# Exploring a minibinder for a U2A'/phosphoprotein 32 family protein

The target is a U2A'/phosphoprotein 32 family A C-terminal domain-containing protein from Pyramimonadaceae.

Target sequence: MVTLSEEVVLSKTKANSLDRIRNLNLWGSDLSDVSVIARMANVEVLSLSVNRVKSLAHFEKCSKLSELYLRKNEVGCLSQVHHLKGLKNLRVLWLCDNPCAEEEDYRLRVIRQLPQLTKLDHANIGDEERDAAKNAKPIPTSQSDADPSPASSPAPVPAKETAPSPPANAGKSGTSNNVLYAVMALIAELDEEALSIVKTEIEQRIDSLK

Starting binder: SRELRRARRRRRRALRAEFRRLDRAQAAAYESASSSSETKDALDQLRQQLINLRFSLEAWFDENQ

In silico complex, binder last:
């Protein structure tokens, strides 16, 4: 059992108070108790994938939350989604690879419950899907956290791997290879005009640092 | 100057468009990796780095508007 403390949050974000934090990244941190997040009134993005979170109740007070990433956690039943109903700014939710995501009609039932969403898991929500969700069974409000025994056997690893390899370049001690890799991936998506703009800005910033 | 502020606004819009394109590419890669948990974890980690970069760039533009 790992509890997220205020001290860890403030240290990781270099903030002097919880209400100044707009983005919190705690990917893969073995967390089970994230109750401190209820005190983060101004948080907009919470990245909590690959943890052991079971309850969505603590997000209820995060009224500015727009993106919530909870892939591969321990959320046991869809009734937990009711805690997100009042989050009027919530646009992106990832809840796949949780026990609740194995329930019947998971995607359409979440779309019905949270009409403010524009993206659920990896896929945007289209108009046809929203219309279909109107006929999905509503999520019950009184369902317990206990889940009927889902099959949780992992599939064998496929032989073909197409994920990009991070570059083996060691940057400055303050910049991780993942950040440099992400910048290089973004540059690859720019057209010639945008690349020219970025080049000029880089030259100006280098000059300003001298 | 007004020209420098206009140039910064144009760049901010262009970068936002490129983040949207990268988000679509990431979604397609995630769909292709549907059976590999290790690949999904790697894509999730990359997505988190892109989110952090987006926030850093937006903060820079807010300070230099």
């Amino acid at each position: 059992m790992v509890t997220l403390s205020e001290e860890v949050v403030l240290s990781k974000t270099k903030a002097n108070s919880l209400d100044r934090i707009r983005n919190l990244n705690l990917w893969g941190s073995d967390l089970s108790d994230v109750s401190v997040i209820a005190r983060m009134a101004n948080v907009e993005v919470l990245s909590l994938s690959v943890n052991r979170v079971k309850s969505l109740a603590h997000f209820e007070k995060c009224s500015k939350l727009s993106e919530l990433y909870l892939r591969k956690n321990e959320v046991g039943c869809l009734s937990q989604v009711h805690h997100l109903k009042g989050l009027k700014n919530l646009r992106v939710l990832w809840l796949c690879d949780n026990p609740c995501a194995e329930e019947e009609d998971y995607r359409l039932r979440v779309i019905r419950q949270l009409p403010q969403l524009t993206k659920l898991d990896h896929a945007n929500i289209g108009d046809e899907e929203r219309d279909a969700a109107k006929n999905a069974k509503p999520i019950p409000t009184s369902q317990s956290d206990a889940d009927p025994s889902p099959a949780s056997s992992p599939a064998p690893v496929p032989a073909k791997e197409t994920a990009p390899s991070p570059p083996a370049n060691a940057g400055k001690s303050g910049t991780s290879n993942n950040v440099l890799y992400a910048v290089m991936a973004l540059i690859a998506e720019l057209d010639e005009e945008a690349l020219s703009i970025v080049k000029t800005e880089i030259e100006q910033r280098i000059d300003s640092l001298k | 100057s007004r020209e420098l502020r206009r140039a910064r606004r144009r760049r901010r819009r262009a970068l936002r468009a490129e983040f949207r394109r990268l988000d679509r590419a990431q979604a397609a890669a995630y769909e292709s990796a549907s059976s590999s948990s290790e690949t999904k974890d790697a894509l999730d980690q990359l997505r988190q780095q892109l989110i952090n970069l987006r926030f850093s760039l937006e903060a820079w533009f807010d300070e230099n508007q």

Every structure and binding outcome here is computed rather than measured.

## Design 1: S56D

Problem: Does the binder change S56D tend to improve or spoil predicted binding?

Solution: It tends to spoil it. Neither side chain at this helix 2 position holds a target contact, so the cause is unclear. The binder does move, and its S37 loses a hydrogen bond to target K72. The starting binder remains the parent sequence.

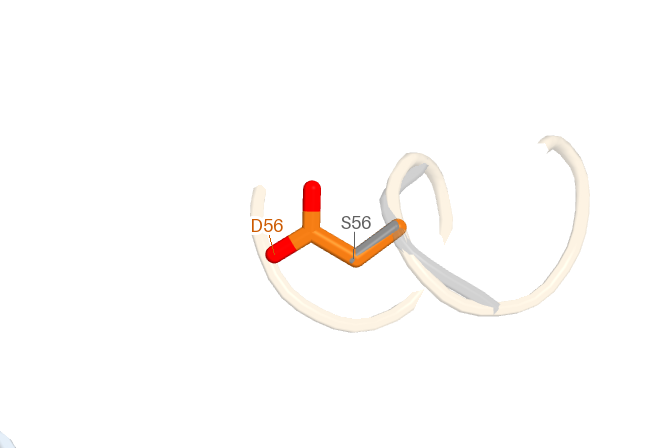
S56D, with the old side chain gray and the new one orange; target residues, blue in close-ups, are too distant to appear here. Here and below, any dashes link polar atoms that lie close in one sampled model; only those that persist from model to model count as bonds in the text.

## Design 2: Q48F

Problem: Does Q48F leave predicted affinity intact?

Solution: No, it drops. On helix 2, glutamine rests against target N25 and S47 and hydrogen-bonds to S47. Phenylalanine reaches the target's aromatic W27, Y69 and W94, but cannot make that bond, and the binder shifts. Extra bulk seems a poor substitute for a polar fit, and Q48 stays.

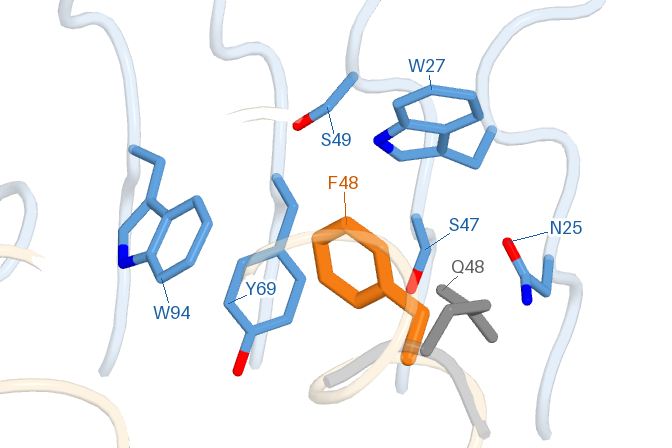
Q48F among target N25, W27, S47, S49, Y69 and W94.

## Design 3: E18R/Q48F

Problem: Suppose someone swaps in E18R/Q48F. Would that be an upgrade for predicted binding?

Solution: No, a large downgrade. On helix 1, position 18 trades packing against target L190 for a hydrogen bond to the backbone of target E189. Position 48 again loses its bond to target S47, and binder D23 loses its salt bridge to target K119. The damage belongs to the pair, which is discarded.

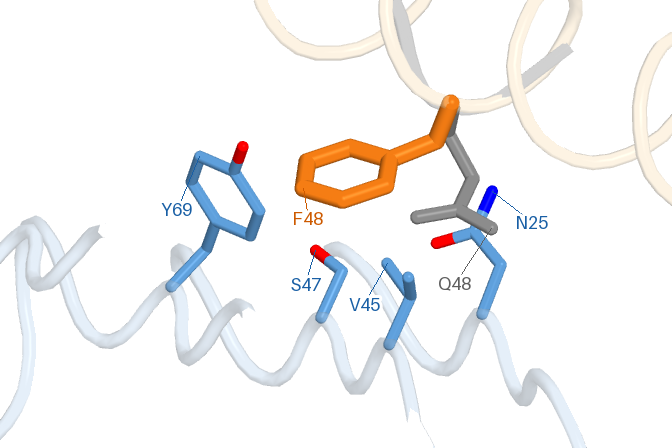
Q48F beside target N25, V45, S47 and Y69.

## Design 4: F55E

Problem: Is F55E expected to improve or spoil binding?

Solution: It is expected to spoil it. Binder F55, on helix 2, lies against target R22, N23 and V45. Glutamate loses the R22 contact and brings a negative charge near target E44, so reduced packing and repulsion probably both contribute. F55 stays.

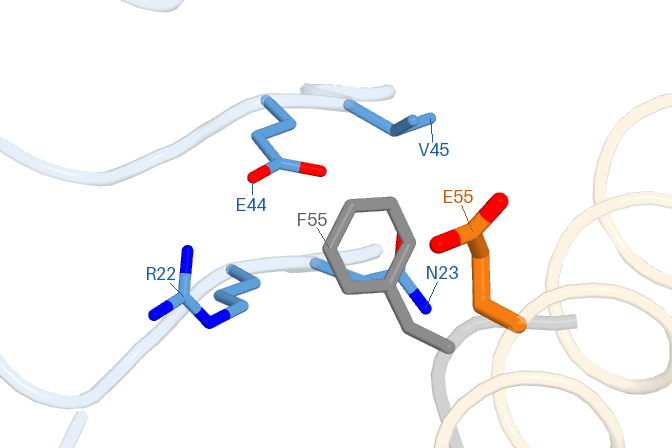
F55E with target R22, N23, E44 and V45.

## Design 5: F19L/N52D

Problem: Does F19L/N52D leave computed affinity where it is?

Solution: No, it actually increases. On helix 1, leucine reaches target L186, whereas phenylalanine has no lasting contact. On helix 2, aspartate keeps asparagine's hydrogen bond to target N23 and adds one to N25, as a carboxylate suits these amide donors. Either change could explain the gain, and both enter the parent sequence.

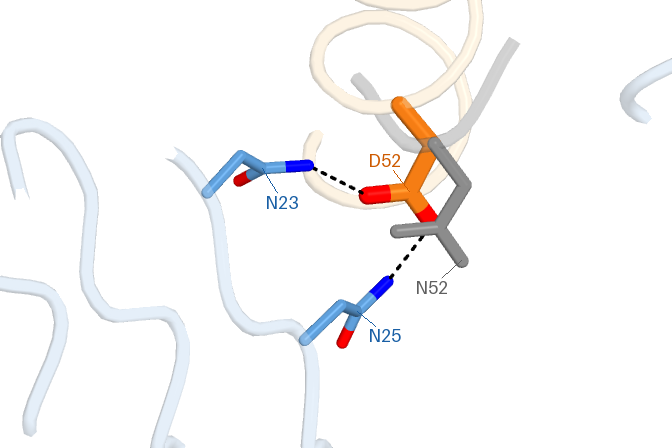
N52D with target N23 and N25.

## Design 6: L15M

Problem: Would swapping in L15M be an upgrade for modelled binding?

Solution: No, more of a wash. Binder L15, on helix 1, only grazes target L190, and methionine finds no regular partner. There is apparently little to gain or lose in this hydrophobic exchange, and the parent sequence keeps L15.

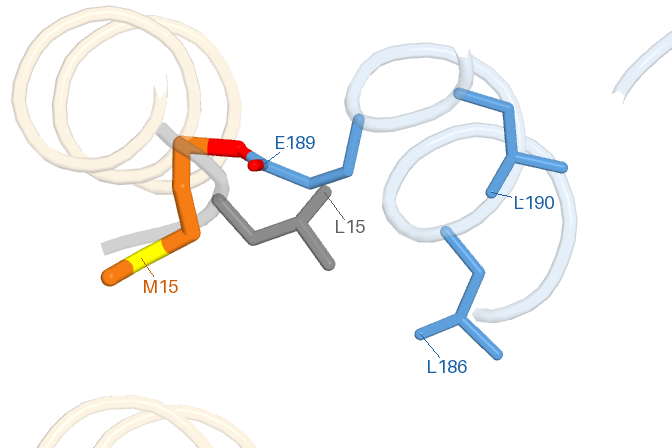
L15M near target L186, E189 and L190.

## Design 7: L46V/Q48N

Problem: Does L46V/Q48N tend to help or harm predicted binding?

Solution: It tends to harm it. On helix 2, valine gives up leucine's faint contact with target N178. Asparagine hydrogen-bonds to target N25 as well as S47, but loses glutamine's packing against Y69. The binder shifts, breaking its D52 bond to target N23. The shorter amide may be responsible, though this pair cannot establish that. Neither change is kept.

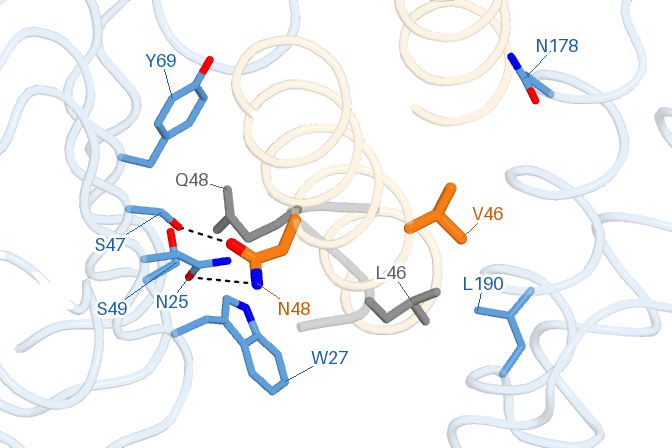
L46V/Q48N with target residues including N25, W27, S47, Y69 and N178.

## Design 8: F55V

Problem: Does predicted affinity hold up with F55V?

Solution: No, it falls. Valine touches target N23 but loses the ring's contacts with R22 and V45. Together with F55E, this suggests that the site needs a broad side chain and that hydrophobicity alone is insufficient. F55 stays.

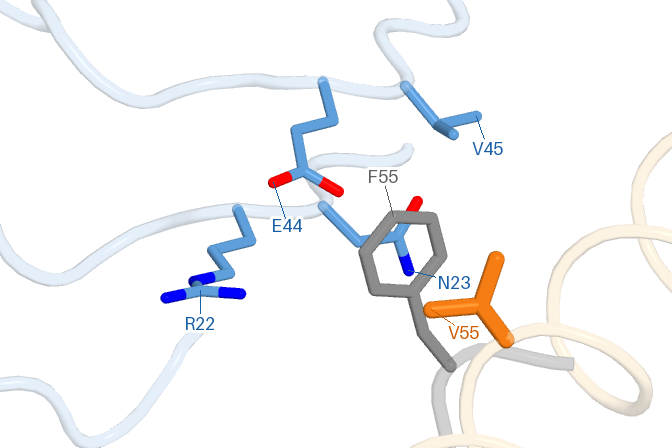
F55V with target R22, N23, E44 and V45.

## Design 9: D41R/L46S

Problem: Suppose the binder carries D41R/L46S. Is that an upgrade for predicted binding?

Solution: No, a severe downgrade, with no reliable model of the complex. In the parent sequence, D41 on helix 2 touches target W27 and forms salt bridges with R71 and K72, while binder L46 merely brushes target N178. Placing arginine against positive charges is the likelier culprit, but serine's role is not isolated. Both are dropped.

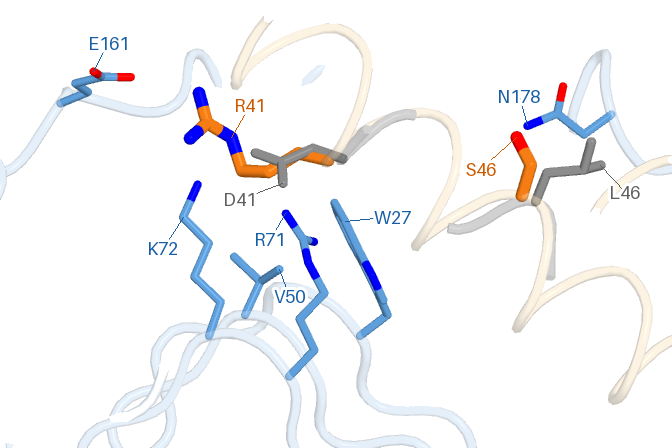
D41R/L46S overlaid on the parent pose, near target W27, R71, K72 and N178.

## Design 10: D44M

Problem: Is D44M predicted to improve or spoil binding?

Solution: It is predicted to spoil it badly. Binder D44, on helix 2, hydrogen-bonds to target W27 and pairs with the charge of R71. With methionine, the binder cannot be placed with confidence, plausibly because a neutral, oily side chain cannot replace these polar links. D44 stays.

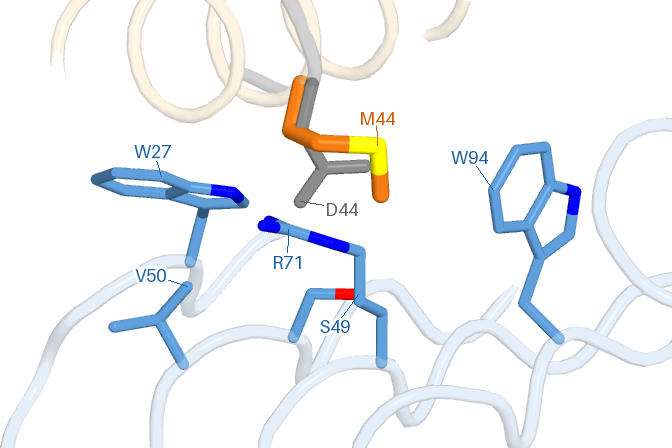
D44M overlaid on the parent pose, near target W27, R71 and W94.

## Design 11: L19A

Problem: Does L19A leave modelled affinity intact?

Solution: No, it drops. Alanine loses leucine's contact with target L186, probably because a methyl group is too short to reach it. The binder also moves, separating its R11 from target I197. The parent sequence keeps L19.

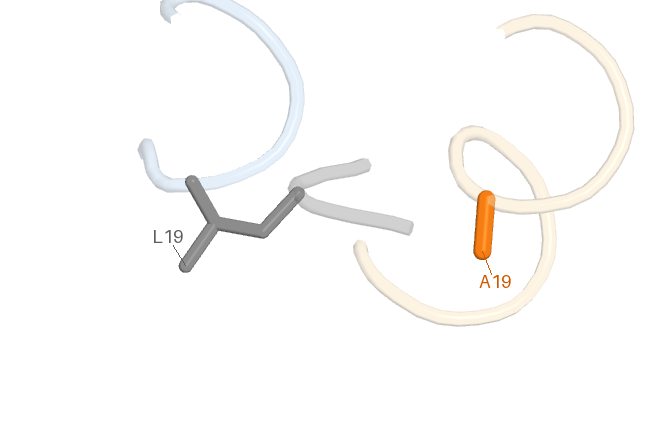
L19A, with no target residue close enough to draw.

## Design 12: E18D/K40E

Problem: Would E18D/K40E be an upgrade for computed binding?

Solution: No, a large downgrade. Binder E18 packs against target E189 despite their like charges; aspartate loses that packing and sits near target D191, another acid. On helix 2, K40 skims target R71, whereas glutamate lands near target D97. Repulsion at either site could explain the result, and neither change is kept.

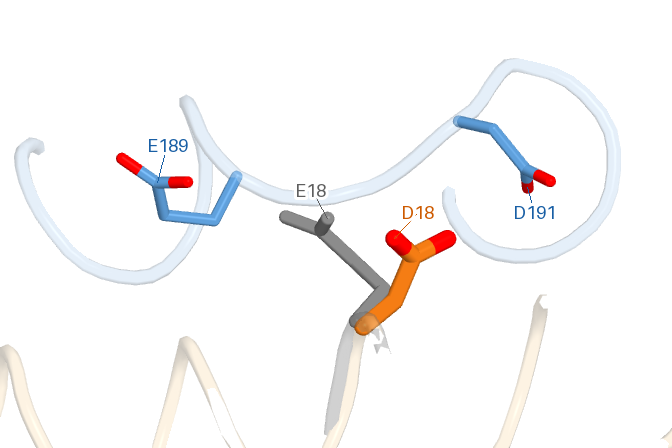
E18D with target E189 and D191.

## Design 13: R11M

Problem: Does R11M tend to improve or spoil modelled binding?

Solution: It tends to improve it. On helix 1, arginine leans on target I197, while methionine nestles against L190, A194 and I197. A flexible, nonpolar side chain seems to suit this hydrophobic patch. Binder R10 also gains a salt bridge to target E193. R11M joins the parent sequence.

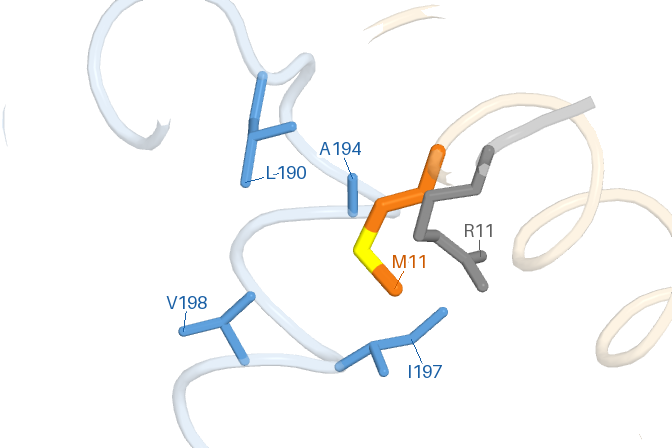
R11M with target L190, A194, I197 and V198.

## Design 14: R10L/L19F

Problem: Does R10L/L19F preserve predicted affinity?

Solution: No, it declines. On helix 1, position 10 exchanges salt bridges with target D191 and E193 for a glancing contact with L190. Restoring binder F19 forfeits the contact with target L186, and binder M11 slips off target A194 and I197. Either change could be responsible, and neither carries forward.

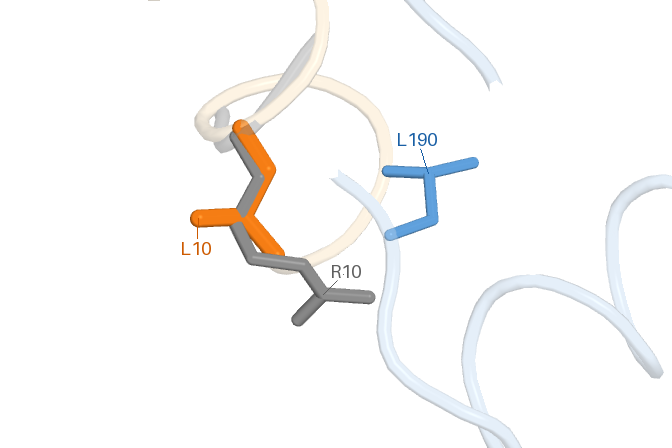
R10L beside target L190.

## Design 15: E18R

Problem: Suppose someone swaps in E18R alone. Would that upgrade predicted binding?

Solution: Yes, an upgrade. Arginine retains glutamate's packing against target L186 and E189 while removing a negative charge beside E189, which probably relieves repulsion. Design 3 has this change alongside Q48F in a different background, so a losing pair can contain a change that is useful elsewhere. E18R joins the parent sequence.

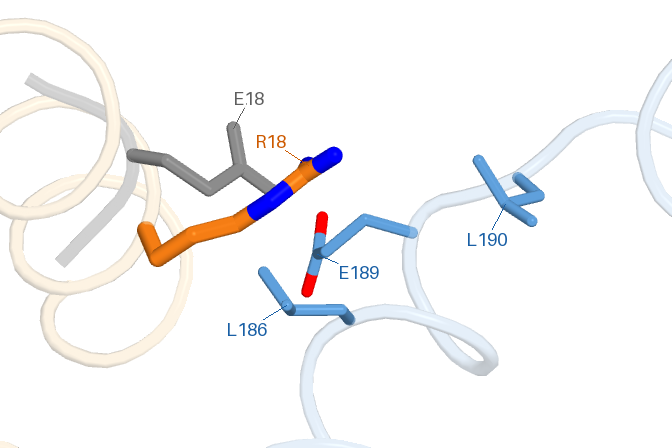
E18R with target L186, E189 and L190.

## Design 16: Q48N

Problem: Is Q48N alone expected to improve or spoil binding?

Solution: It is expected to spoil it greatly. Asparagine again hydrogen-bonds to target N25 and S47 and touches W27, but loses glutamine's contact with Y69. The shorter side chain may pull the helix out of position: binder S37, D41 and I51 lose contacts with target K72, W27 and V45, respectively. Q48 stays.

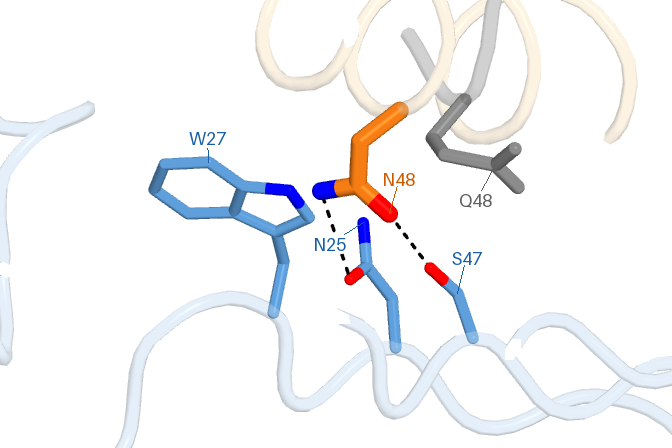
Q48N with target N25, W27 and S47.

## Design 17: S37F

Problem: Does S37F leave computed affinity intact?

Solution: No, it drops. Binder S37, on helix 2, hydrogen-bonds to target K72 and E161, whereas phenylalanine settles against nothing on the target. These charged partners apparently prefer a small hydroxyl to a nonpolar ring. S37 stays.

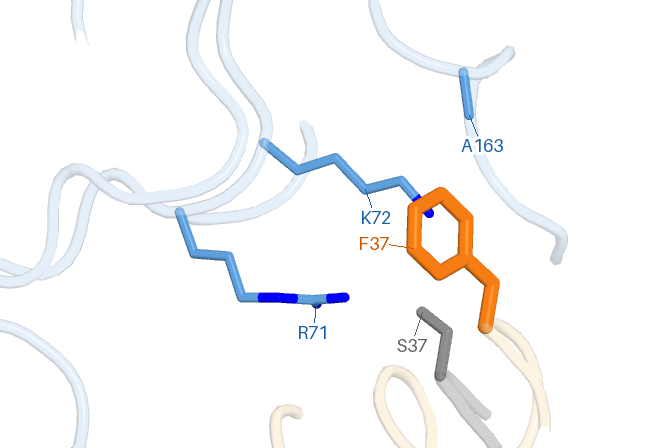
S37F near target R71, K72 and A163.

## The final design: R11M/E18R/F19L/N52D

Design 15 is the best overall, with a confidently modelled interface and far better predicted binding than the starting binder.

Final sequence: SRELRRARRRMRRALRARLRRLDRAQAAAYESASSSSETKDALDQLRQQLIDLRFSLEAWFDENQ

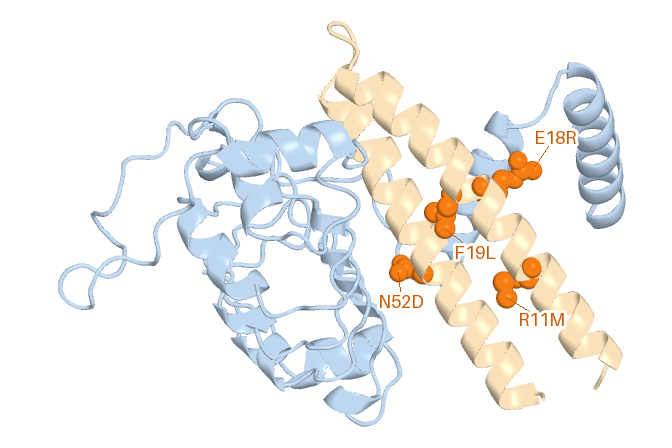
The final complex, with the target pale blue, the binder pale orange and the R11M/E18R/F19L/N52D side chains as orange spheres.

## What this target wants from a binder

On binder helix 2, the predictions favor acidic D41 and D44 facing the target's basic R71/K72 patch, with small, polar S37 nearby. Binder position 48 does best as glutamine, which reaches target S47 and Y69, and position 55 as a broad ring against target R22, N23 and V45. Binder D52 suits target N23 and N25, although its benefit is never isolated. Binder Y30, R47 and I51 add packing but are untested.

On helix 1, the predictions favor methionine at 11 and leucine at 19, near the target's hydrophobic L186, L190 and I197, though neither is among the final model's main contacts. Binder arginines at 18 and 21, and possibly 10, complement the acids along that stretch of target.

The predictions argue against putting acids near target E44 or E189, removing the binder's negative charge opposite target R71, and shrinking binder positions 19, 48 or 55. They also disfavor phenylalanine at binder positions 37 and 48, where a well-placed hydrogen bond appears to matter more than bulk.